# Designing a nanobody against a GTA-gp10-like tail tube protein

The target is the tail tube GTA-gp10-like protein from Hyphomicrobiales, or possibly one domain of it.

Target sequence: MSTLSVNGARGEVALRVGGVDLVIAAEIGRLAAVSTALECKSFIDLYQRLLGAEVAATMAAIQHLTVKGDAGQAVQELRLTDFTACKNAFTAALMHHVGEDAGKDAAVKEGETATKKSPSPSETG

Starting nanobody, numbered sequentially along the chain: EVQLVESGGGLVQAGGSLRLSCVASGITVSKSALAWYRQPPGNERDWVATIAGKQTEYADSVKGRFTVSRDNAKNTLYLQMNSLEPEDTATYYCWDLFTDIWGQGTLVTVSS

Co-folded model of the target and the binder:
Amino acid sequence: MSTLSVNGARGEVALRVGGVDLVIAAEIGRLAAVSTALECKSFIDLYQRLLGAEVAATMAAIQHLTVKGDAGQAVQELRLTDFTACKNAFTAALMHHVGEDAGKDAAVKEGETATKKSPSPSETG
Amino acid sequence: EVQLVESGGGLVQAGGSLRLSCVASGITVSKSALAWYRQPPGNERDWVATIAGKQTEYADSVKGRFTVSRDNAKNTLYLQMNSLEPEDTATYYCWDLFTDIWGQGTLVTVSS
């Protein structure tokens, strides 16, 4: 039997909770749903709640960040021993989301840096 | 191993400017949620500014005077501090949310 497919290039992360296999992603709409459920005050508050091993935040993240697998069953099977795996998966998903947001700016800077011959008019030297 | 190393602190007169740097290793700053905090002498550590992706947030006390930024090629976080006031005197720390690692800090002293 094949496991759930995980598209890492799109920021998908595997997560096993209890006996349930999931795939999660920190897509902006899903993050917004978690933020609403937790009544977060800002994006940094949301990220801190997701990484804090808090029961309510972990359950909300499983419910809203799951793109494949049975999130409802996973929440029912959630055990204290699962919280480290959840934190690690949420961290990986968030790192991808943050990197992709910054990467649009980074790609512009990388393109500029990659041109060895800067178009700066003042470079005469 | 993750390390954050702050630099650029020093003594400056009120109204002056400083730029702090935080060089990161073991993480990629473009994939991190990074913050500046400051600890005034004898006080608790206060949040200053955060950058994650394209998002920036500032404490009210520094809005309009401080700018957080990063240089992905140098893997470095910056804090540009303008219009400095004596109340800005503190040890400034950078912090990575995802790893919960702090730098050792750099002292900024603003004299009147």
């Amino acid at each position: 039997m094949s496991t759930l497919s995980v598209n890492g290039a799109r920021g998908e992360v595997a997560l096993r909770v209890g006996g349930v296999d999931l795939v999660i992603a920190a897509e902006i709409g899903r993050l917004a749903a978690v933020s609403t459920a937790l009544e977060c005050k800002s994006f940094i508050d949301l990220y801190q709640r997701l990484l804090g091993a808090e029961v309510a935040a972990t359950m909300a993240a499983i419910q809203h960040l799951t793109v494949k697998g049975d999130a409802g069953q996973a929440v029912q099977e959630l055990r204290l021993t699962d919280f480290t795996a959840c934190k690690n998966a949420f961290t990986a998903a968030l790192m991808h989301h943050v990197g992709e947001d910054a990467g649009k700016d980074a790609a512009v800077k990388e393109g500029e840096t990659a041109t060895k011959k800067s178009p700066s008019p003042s470079e005469t030297g | 191993e993750v390390q954050l190393v702050e630099s650029g602190g020093g003594l400056v007169q009120a109204g002056g400017s400083l730029r702090l740097s935080c060089v990161a290793s073991g993480i990629t700053v473009s994939k991190s949620a990074l913050a500046w905090y400051r600890q005034p002498p004898g006080n608790e550590r206060d949040w200053v500014a955060t950058i994650a992706g394209k998002q920036t947030e500032y404490a009210d006390s520094v809005k309009g005077r401080f700018t957080v930024s990063r240089d992905n090629a140098k893997n470095t976080l910056y804090l540009q501090m303008n219009s400095l006031e004596p109340e800005d005197t503190a040890t400034y720390y950078c912090w990575d949310l995802f790893t919960d690692i702090w730098g050792q800090g750099t002292l900024v002293t603003v004299s009147s």

All structures and binding effects described here are computed predictions, and none has been measured.

## The three CDR loops

What does p.Leu97Phe do in the binder's CDR3?

Prediction: It binds much worse than the starting design. Leu97 lies against the target's helical Tyr47 and Gln48, whereas with phenylalanine no reliable binding arrangement emerges. A broad, rigid ring may be too awkward a shape for this spot.

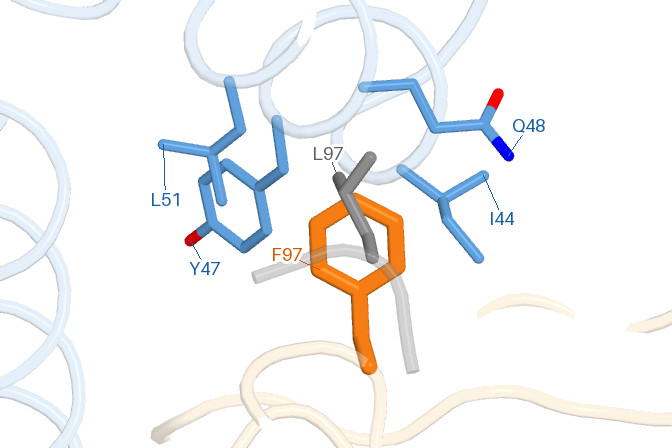
The p.Leu97Phe edit near target Tyr47 and Gln48, with the old side chain in gray, the new one in orange and target residues in blue. Here and below, any dashes link polar atoms that lie close in one sampled model; the text follows the consensus of the predictions, so the two can differ.

How does p.Gly53Asn + p.Lys54Arg fare in CDR2?

Prediction: Affinity is far lower. Binder Gly53 grazes target Val98, Asp101 and Ala102, while Lys54 rests on Asp101 and forms a backbone hydrogen bond to it. The candidate has no dependable pose. Arginine keeps the positive charge, making the new side chain at 53 a suspect, but the pair cannot settle that.

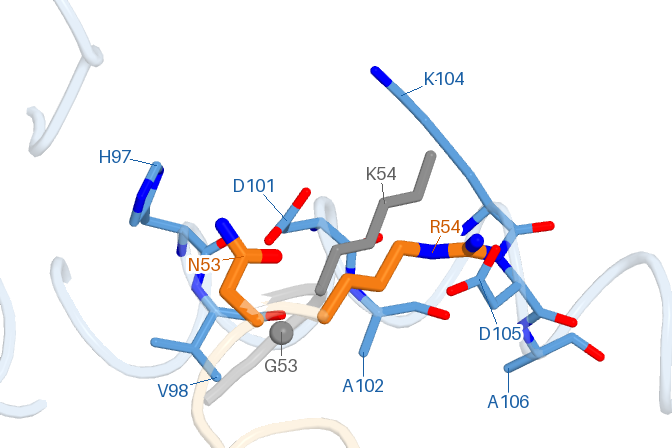
The p.Gly53Asn + p.Lys54Arg candidate overlaid on the earlier pose, by target Val98, Asp101 and Ala102.

What follows from p.Ser32Leu + p.Phe98Gly?

Prediction: Binding weakens sharply. Binder Ser32, in CDR1, only brushes target Val98, but Phe98, in CDR3, nestles against target Leu51, Thr91, Leu94, Met95 and Val98. No convincing complex remains. Stripping the ring from this largely hydrophobic patch is a plausible cause, although the bulkier leucine could contribute.

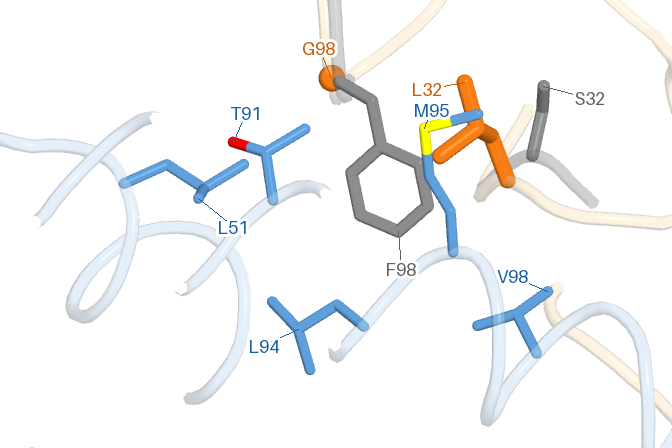
The p.Ser32Leu + p.Phe98Gly candidate overlaid on the earlier pose, by target Leu51, Leu94, Met95 and Val98.

What happens with p.Ala33Arg in CDR1?

Prediction: The edit is very harmful. Binder Ala33 makes glancing contact with target Tyr47, and the arginine version cannot be placed with confidence. A long, charged side chain probably lacks room where a methyl group sits.

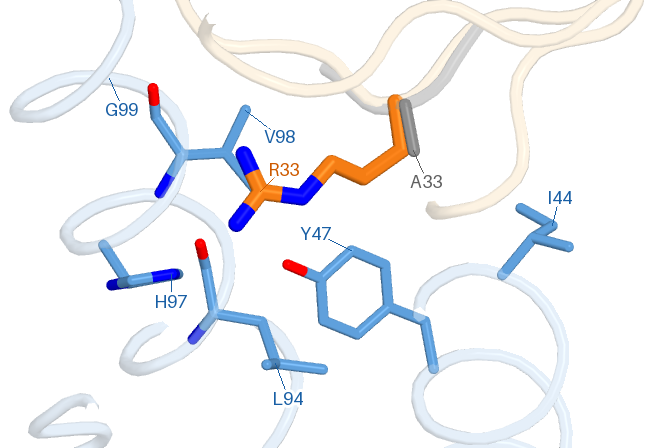
The p.Ala33Arg edit overlaid on the earlier pose, by target Ile44, Tyr47 and Val98.

How does p.Lys31Tyr + p.Phe98Tyr compare with the best design so far, still the starting one?

Prediction: It binds far worse. Binder Lys31, in CDR1, leans on target Gly99, and Phe98 occupies the hydrophobic patch. With both tyrosines, the pose becomes uncertain. A hydroxyl added at 98 could be costly to bury, though either edit might be responsible.

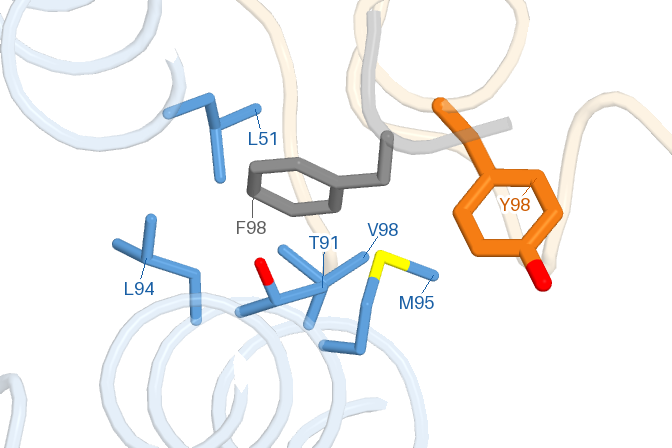
The p.Phe98Tyr edit among target Leu51, Thr91, Leu94, Met95 and Val98.

And p.Glu57Tyr, in CDR2?

Prediction: Affinity drops steeply. Binder Glu57 lies against target Phe43, so an aromatic partner might look attractive, yet the tyrosine yields no trustworthy pose. Its bulk or the lost charge may matter, but the contacts do not explain the result.

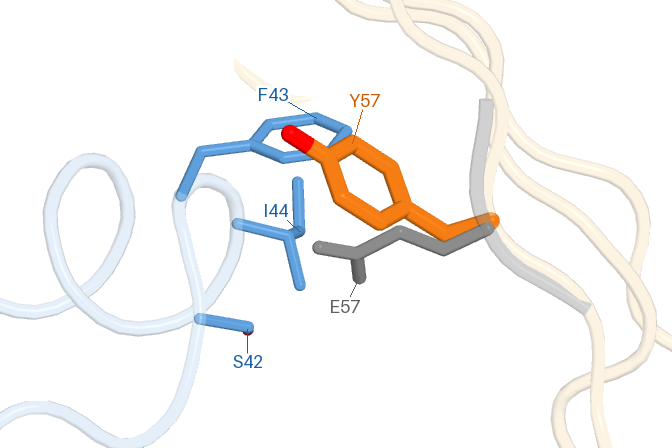
The p.Glu57Tyr edit overlaid on the earlier pose, by target Ser42, Phe43 and Ile44.

## CDR3 and the neighbouring loops

What is the effect of p.Trp95His + p.Leu97Met in CDR3?

Prediction: Binding strengthens, and this candidate becomes the best design so far. Binder Trp95 touches target Gln48, while the smaller His95 has no lasting target contact. Met97 keeps leucine's contacts with target Tyr47 and Gln48 and also reaches Leu51, as the pose shifts.

Methionine's slender, flexible chain may follow the helix surface in a way phenylalanine cannot, and losing tryptophan may let the binder settle differently. The credit belongs to the pair, and both edits are carried forward.

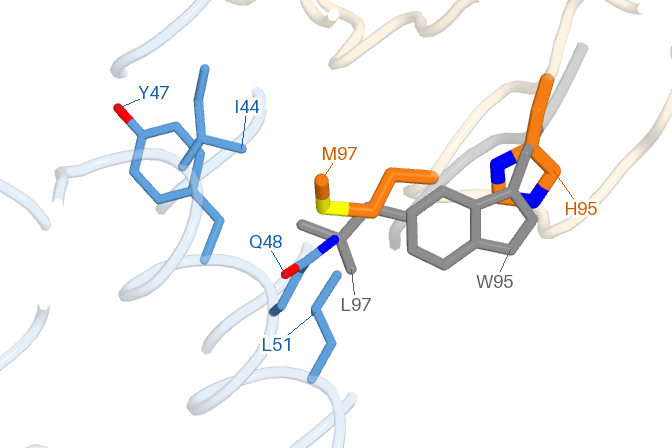
The p.Trp95His + p.Leu97Met edits near target Tyr47, Gln48 and Leu51.

Where does p.Ile27Leu + p.Gln55Pro lead?

Prediction: It binds much worse than the best design so far. Binder Ile27, in CDR1, has no persistent contact with the target, and Gln55, in CDR2, now only skims target Phe43 and Asp101. The candidate finds no reliable pose. Proline restricts the backbone and removes an amide hydrogen, so it may distort CDR2, though an effect of leucine on CDR1 is also possible.

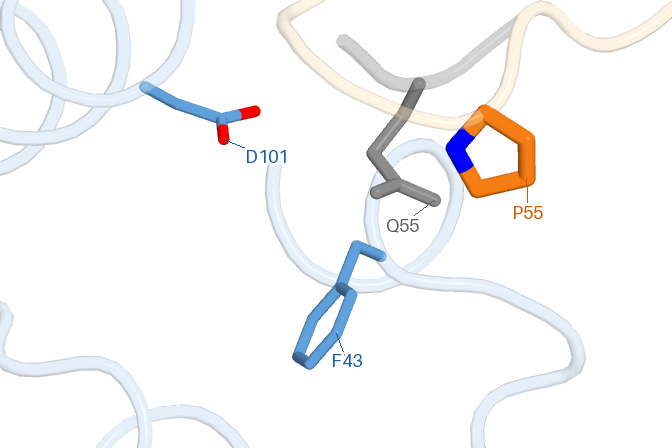
The p.Gln55Pro edit overlaid on the earlier pose, by target Phe43 and Asp101.

What does p.Phe98Glu do?

Prediction: It greatly weakens binding. Binder Phe98 still sits among target Leu51, Thr91, Leu94, Met95 and Val98, and glutamate leaves no credible complex. A carboxylate here would probably give up its surrounding water without finding an opposite charge in return.

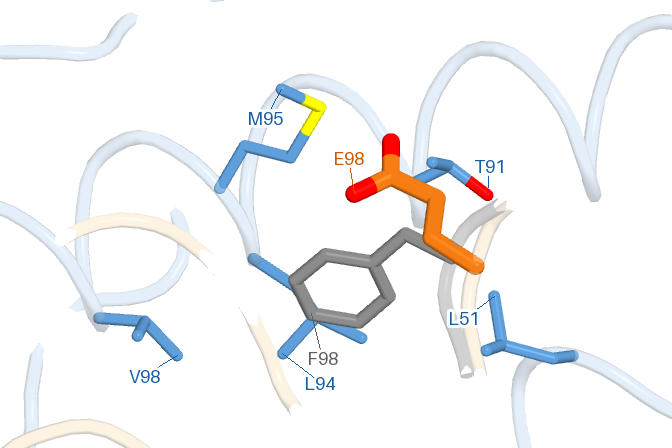
The p.Phe98Glu edit overlaid on the earlier pose, by target Leu51, Leu94, Met95 and Val98.

What about p.Phe98Ser, which is small and uncharged?

Prediction: Affinity is again far lower. The ring's contacts with the patch give way to an uncertain pose. Avoiding charge is therefore not enough, and the site seems to need a sizeable nonpolar surface to cover it.

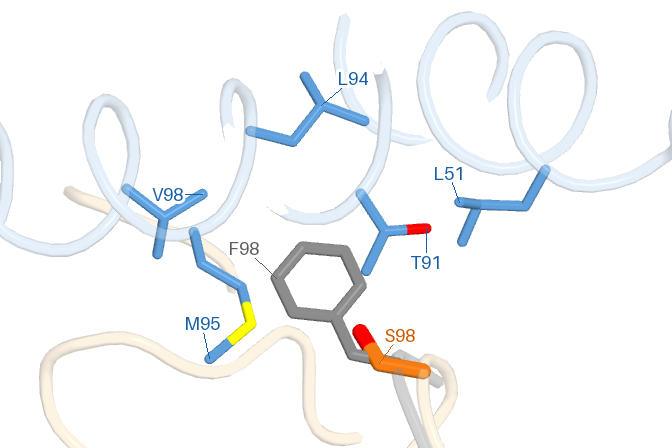
The p.Phe98Ser edit overlaid on the earlier pose, by target Leu51, Thr91, Leu94 and Met95.

How does CDR2 respond to p.Gly53Asp?

Prediction: The edit is strongly harmful. Binder Gly53 lies just within reach of target Val98, Asp101 and Ala102, and the aspartate version has no well-defined placement. Crowding or a changed loop shape could explain this, perhaps compounded by repulsion from target Asp101.

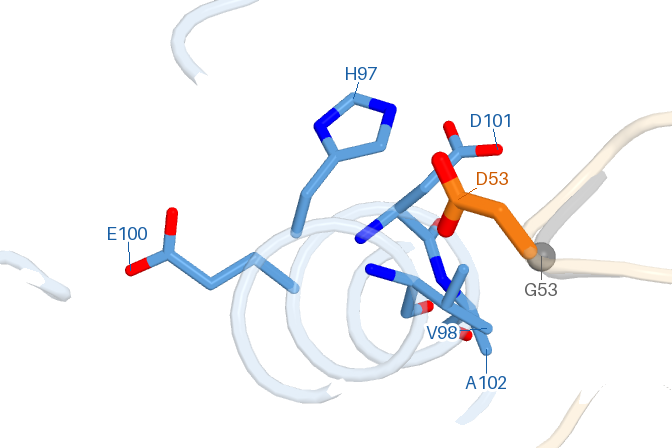
The p.Gly53Asp edit overlaid on the earlier pose, by target Val98, Glu100, Asp101 and Ala102.

What does p.Phe98Tyr do on its own?

Prediction: The candidate binds far worse, with no dependable pose in place of the ring's packing around target Leu51 and Leu94. This time the damage can be assigned to a single added hydroxyl. The patch apparently lacks the space or the hydrogen-bonding partner that it needs.

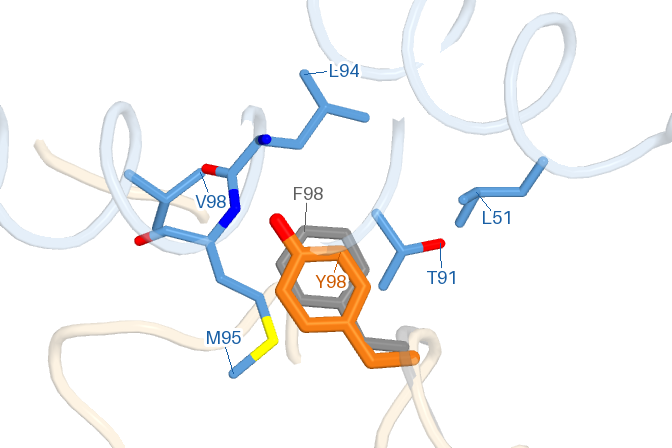
The p.Phe98Tyr edit overlaid on the earlier pose, by target Leu51, Thr91, Leu94, Met95 and Val98.

## CDR1 and CDR2 along the helix from target Val98 to Asp105

How does p.Gly53Asn fare alone?

Prediction: Binding is much weaker. Glycine's light touch on target Val98, Asp101 and Ala102 is replaced by no clear arrangement at all. Asparagine is neutral, so charge cannot be the whole explanation at this position. The loop may need glycine's tiny size or its backbone freedom.

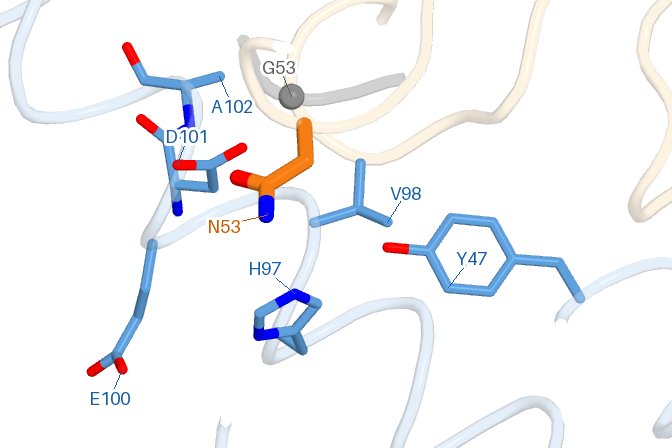
The p.Gly53Asn edit overlaid on the earlier pose, by target Val98, Asp101 and Ala102.

What comes of p.Ser30Thr + p.Gly53Ile?

Prediction: Affinity falls a long way. Binder Ser30, in CDR1, brushes target Val98, Gly99 and Ala102, near the stretch that Gly53 faces. The candidate cannot be positioned reliably. Branched isoleucine would fit the pattern of side chains being unwelcome at 53, but threonine's share is unknown.

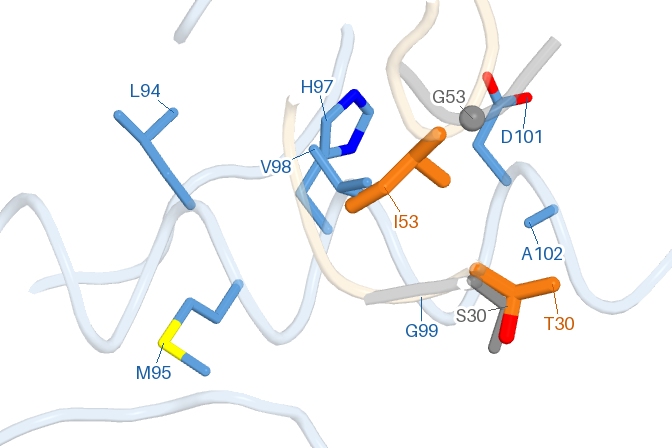
The p.Ser30Thr + p.Gly53Ile candidate overlaid on the earlier pose, by target Val98, Gly99, Asp101 and Ala102.

What does p.Ser30Lys do in CDR1?

Prediction: The edit is helpful, and it joins His95 and Met97 in the best design so far. Where serine only grazes the helix, binder Lys30 lies against target Gly99 and Ala102, and the pose shifts. Those small target residues leave an open surface that lysine's long hydrocarbon stem can plausibly cover. Lys30 forms no salt bridge in the model, so packing is the more direct explanation.

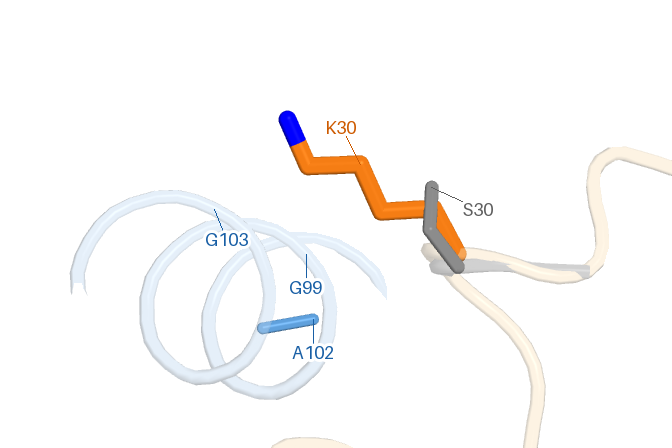
The p.Ser30Lys edit by target Gly99, Ala102 and Gly103, with the old binder overlaid on the new pose.

And what of p.Lys54Ser in CDR2?

Prediction: The edit is harmless, with affinity about the same, and the best design so far keeps its lysine. Binder Lys54 now rests on target Asp101 and Asp105, with a backbone hydrogen bond to Asp101 and a salt bridge to Asp105. In a shifted pose, Ser54 loses the packing and the salt bridge, but keeps the backbone bond and adds another hydrogen bond to Asp101. The new bond may offset the losses, or the salt bridge may simply be worth little.

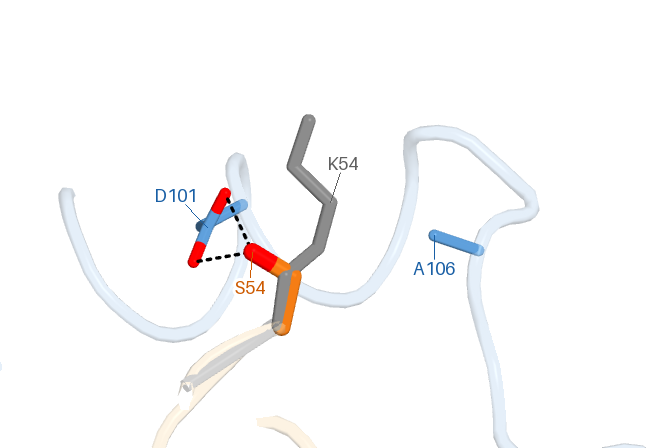
The p.Lys54Ser edit by target Asp101 and Ala106, with the old binder overlaid on the new pose.

## Target Ile44 and the hydrophobic patch

How does p.Thr50Glu + p.Phe98Trp turn out?

Prediction: It binds worse, though the loss is less severe than with the other replacements of Phe98. In CDR2, binder Glu50 touches target Ile44 just as threonine does. Binder Trp98 keeps target Leu51, Thr91, Leu94 and Met95, gains Tyr47 and loses Val98 as the pose shifts. The larger ring may fit less neatly, or a charge beside isoleucine may be costly; the two cannot be separated here.

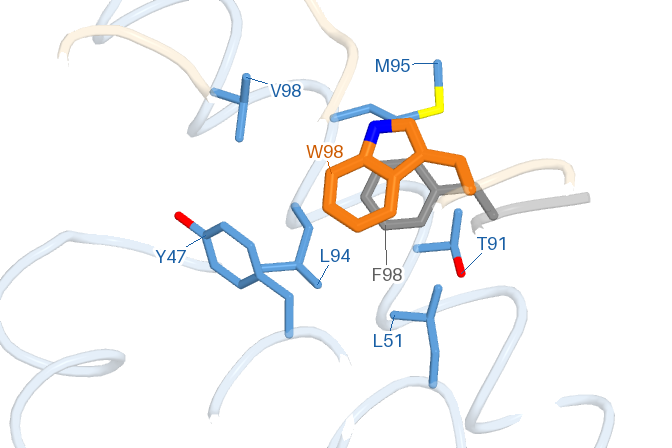
The p.Phe98Trp edit among target Tyr47, Leu51, Thr91, Leu94, Met95 and Val98.

## The interface as a whole

The best design overall is p.Ser30Lys + p.Trp95His + p.Leu97Met. It is predicted to bind far better than the starting nanobody, with moderate confidence in the modelled interface.

Final sequence: EVQLVESGGGLVQAGGSLRLSCVASGITVKKSALAWYRQPPGNERDWVATIAGKQTEYADSVKGRFTVSRDNAKNTLYLQMNSLEPEDTATYYCHDMFTDIWGQGTLVTVSS

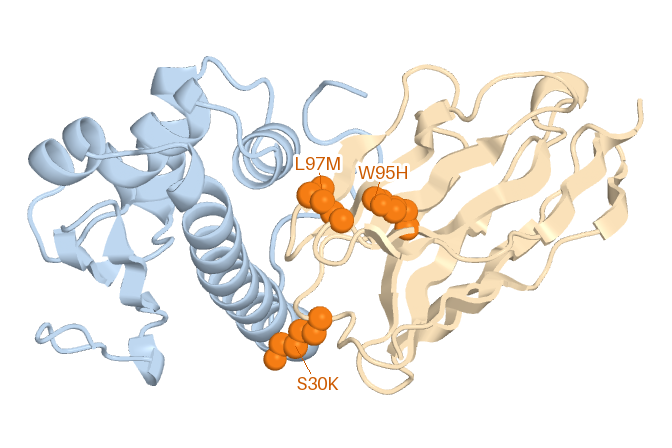
The final complex, with the target in pale blue, the binder in pale orange and side chains that differ from the start as orange spheres.

What does this target want from a binder? In CDR3, the predictions favor phenylalanine at 98, against target Leu51, Thr91, Leu94, Met95 and Val98. They also favor flexible, nonpolar methionine at 97, across target Tyr47, Gln48 and Leu51, tested only together with histidine at 95. In CDR1, they favor the reach of lysine at 30, over target Gly99 and Ala102.

In CDR2, the predictions favor glycine at 53 and accept either lysine or serine at 54, both of which keep the backbone hydrogen bond to target Asp101. Binder Glu57 is worth retaining, as it hydrogen-bonds to target Ser42 and touches Ile44 in the final model. Binder Thr50 against target Ile44 and binder Ala52 against target Tyr47 and Val98 complete the interface, though neither is tested alone.

The predictions argue against charged, small polar or hydroxyl-bearing side chains at binder position 98, added side chains at 53, arginine at 33, tyrosine at 57 and phenylalanine at 97.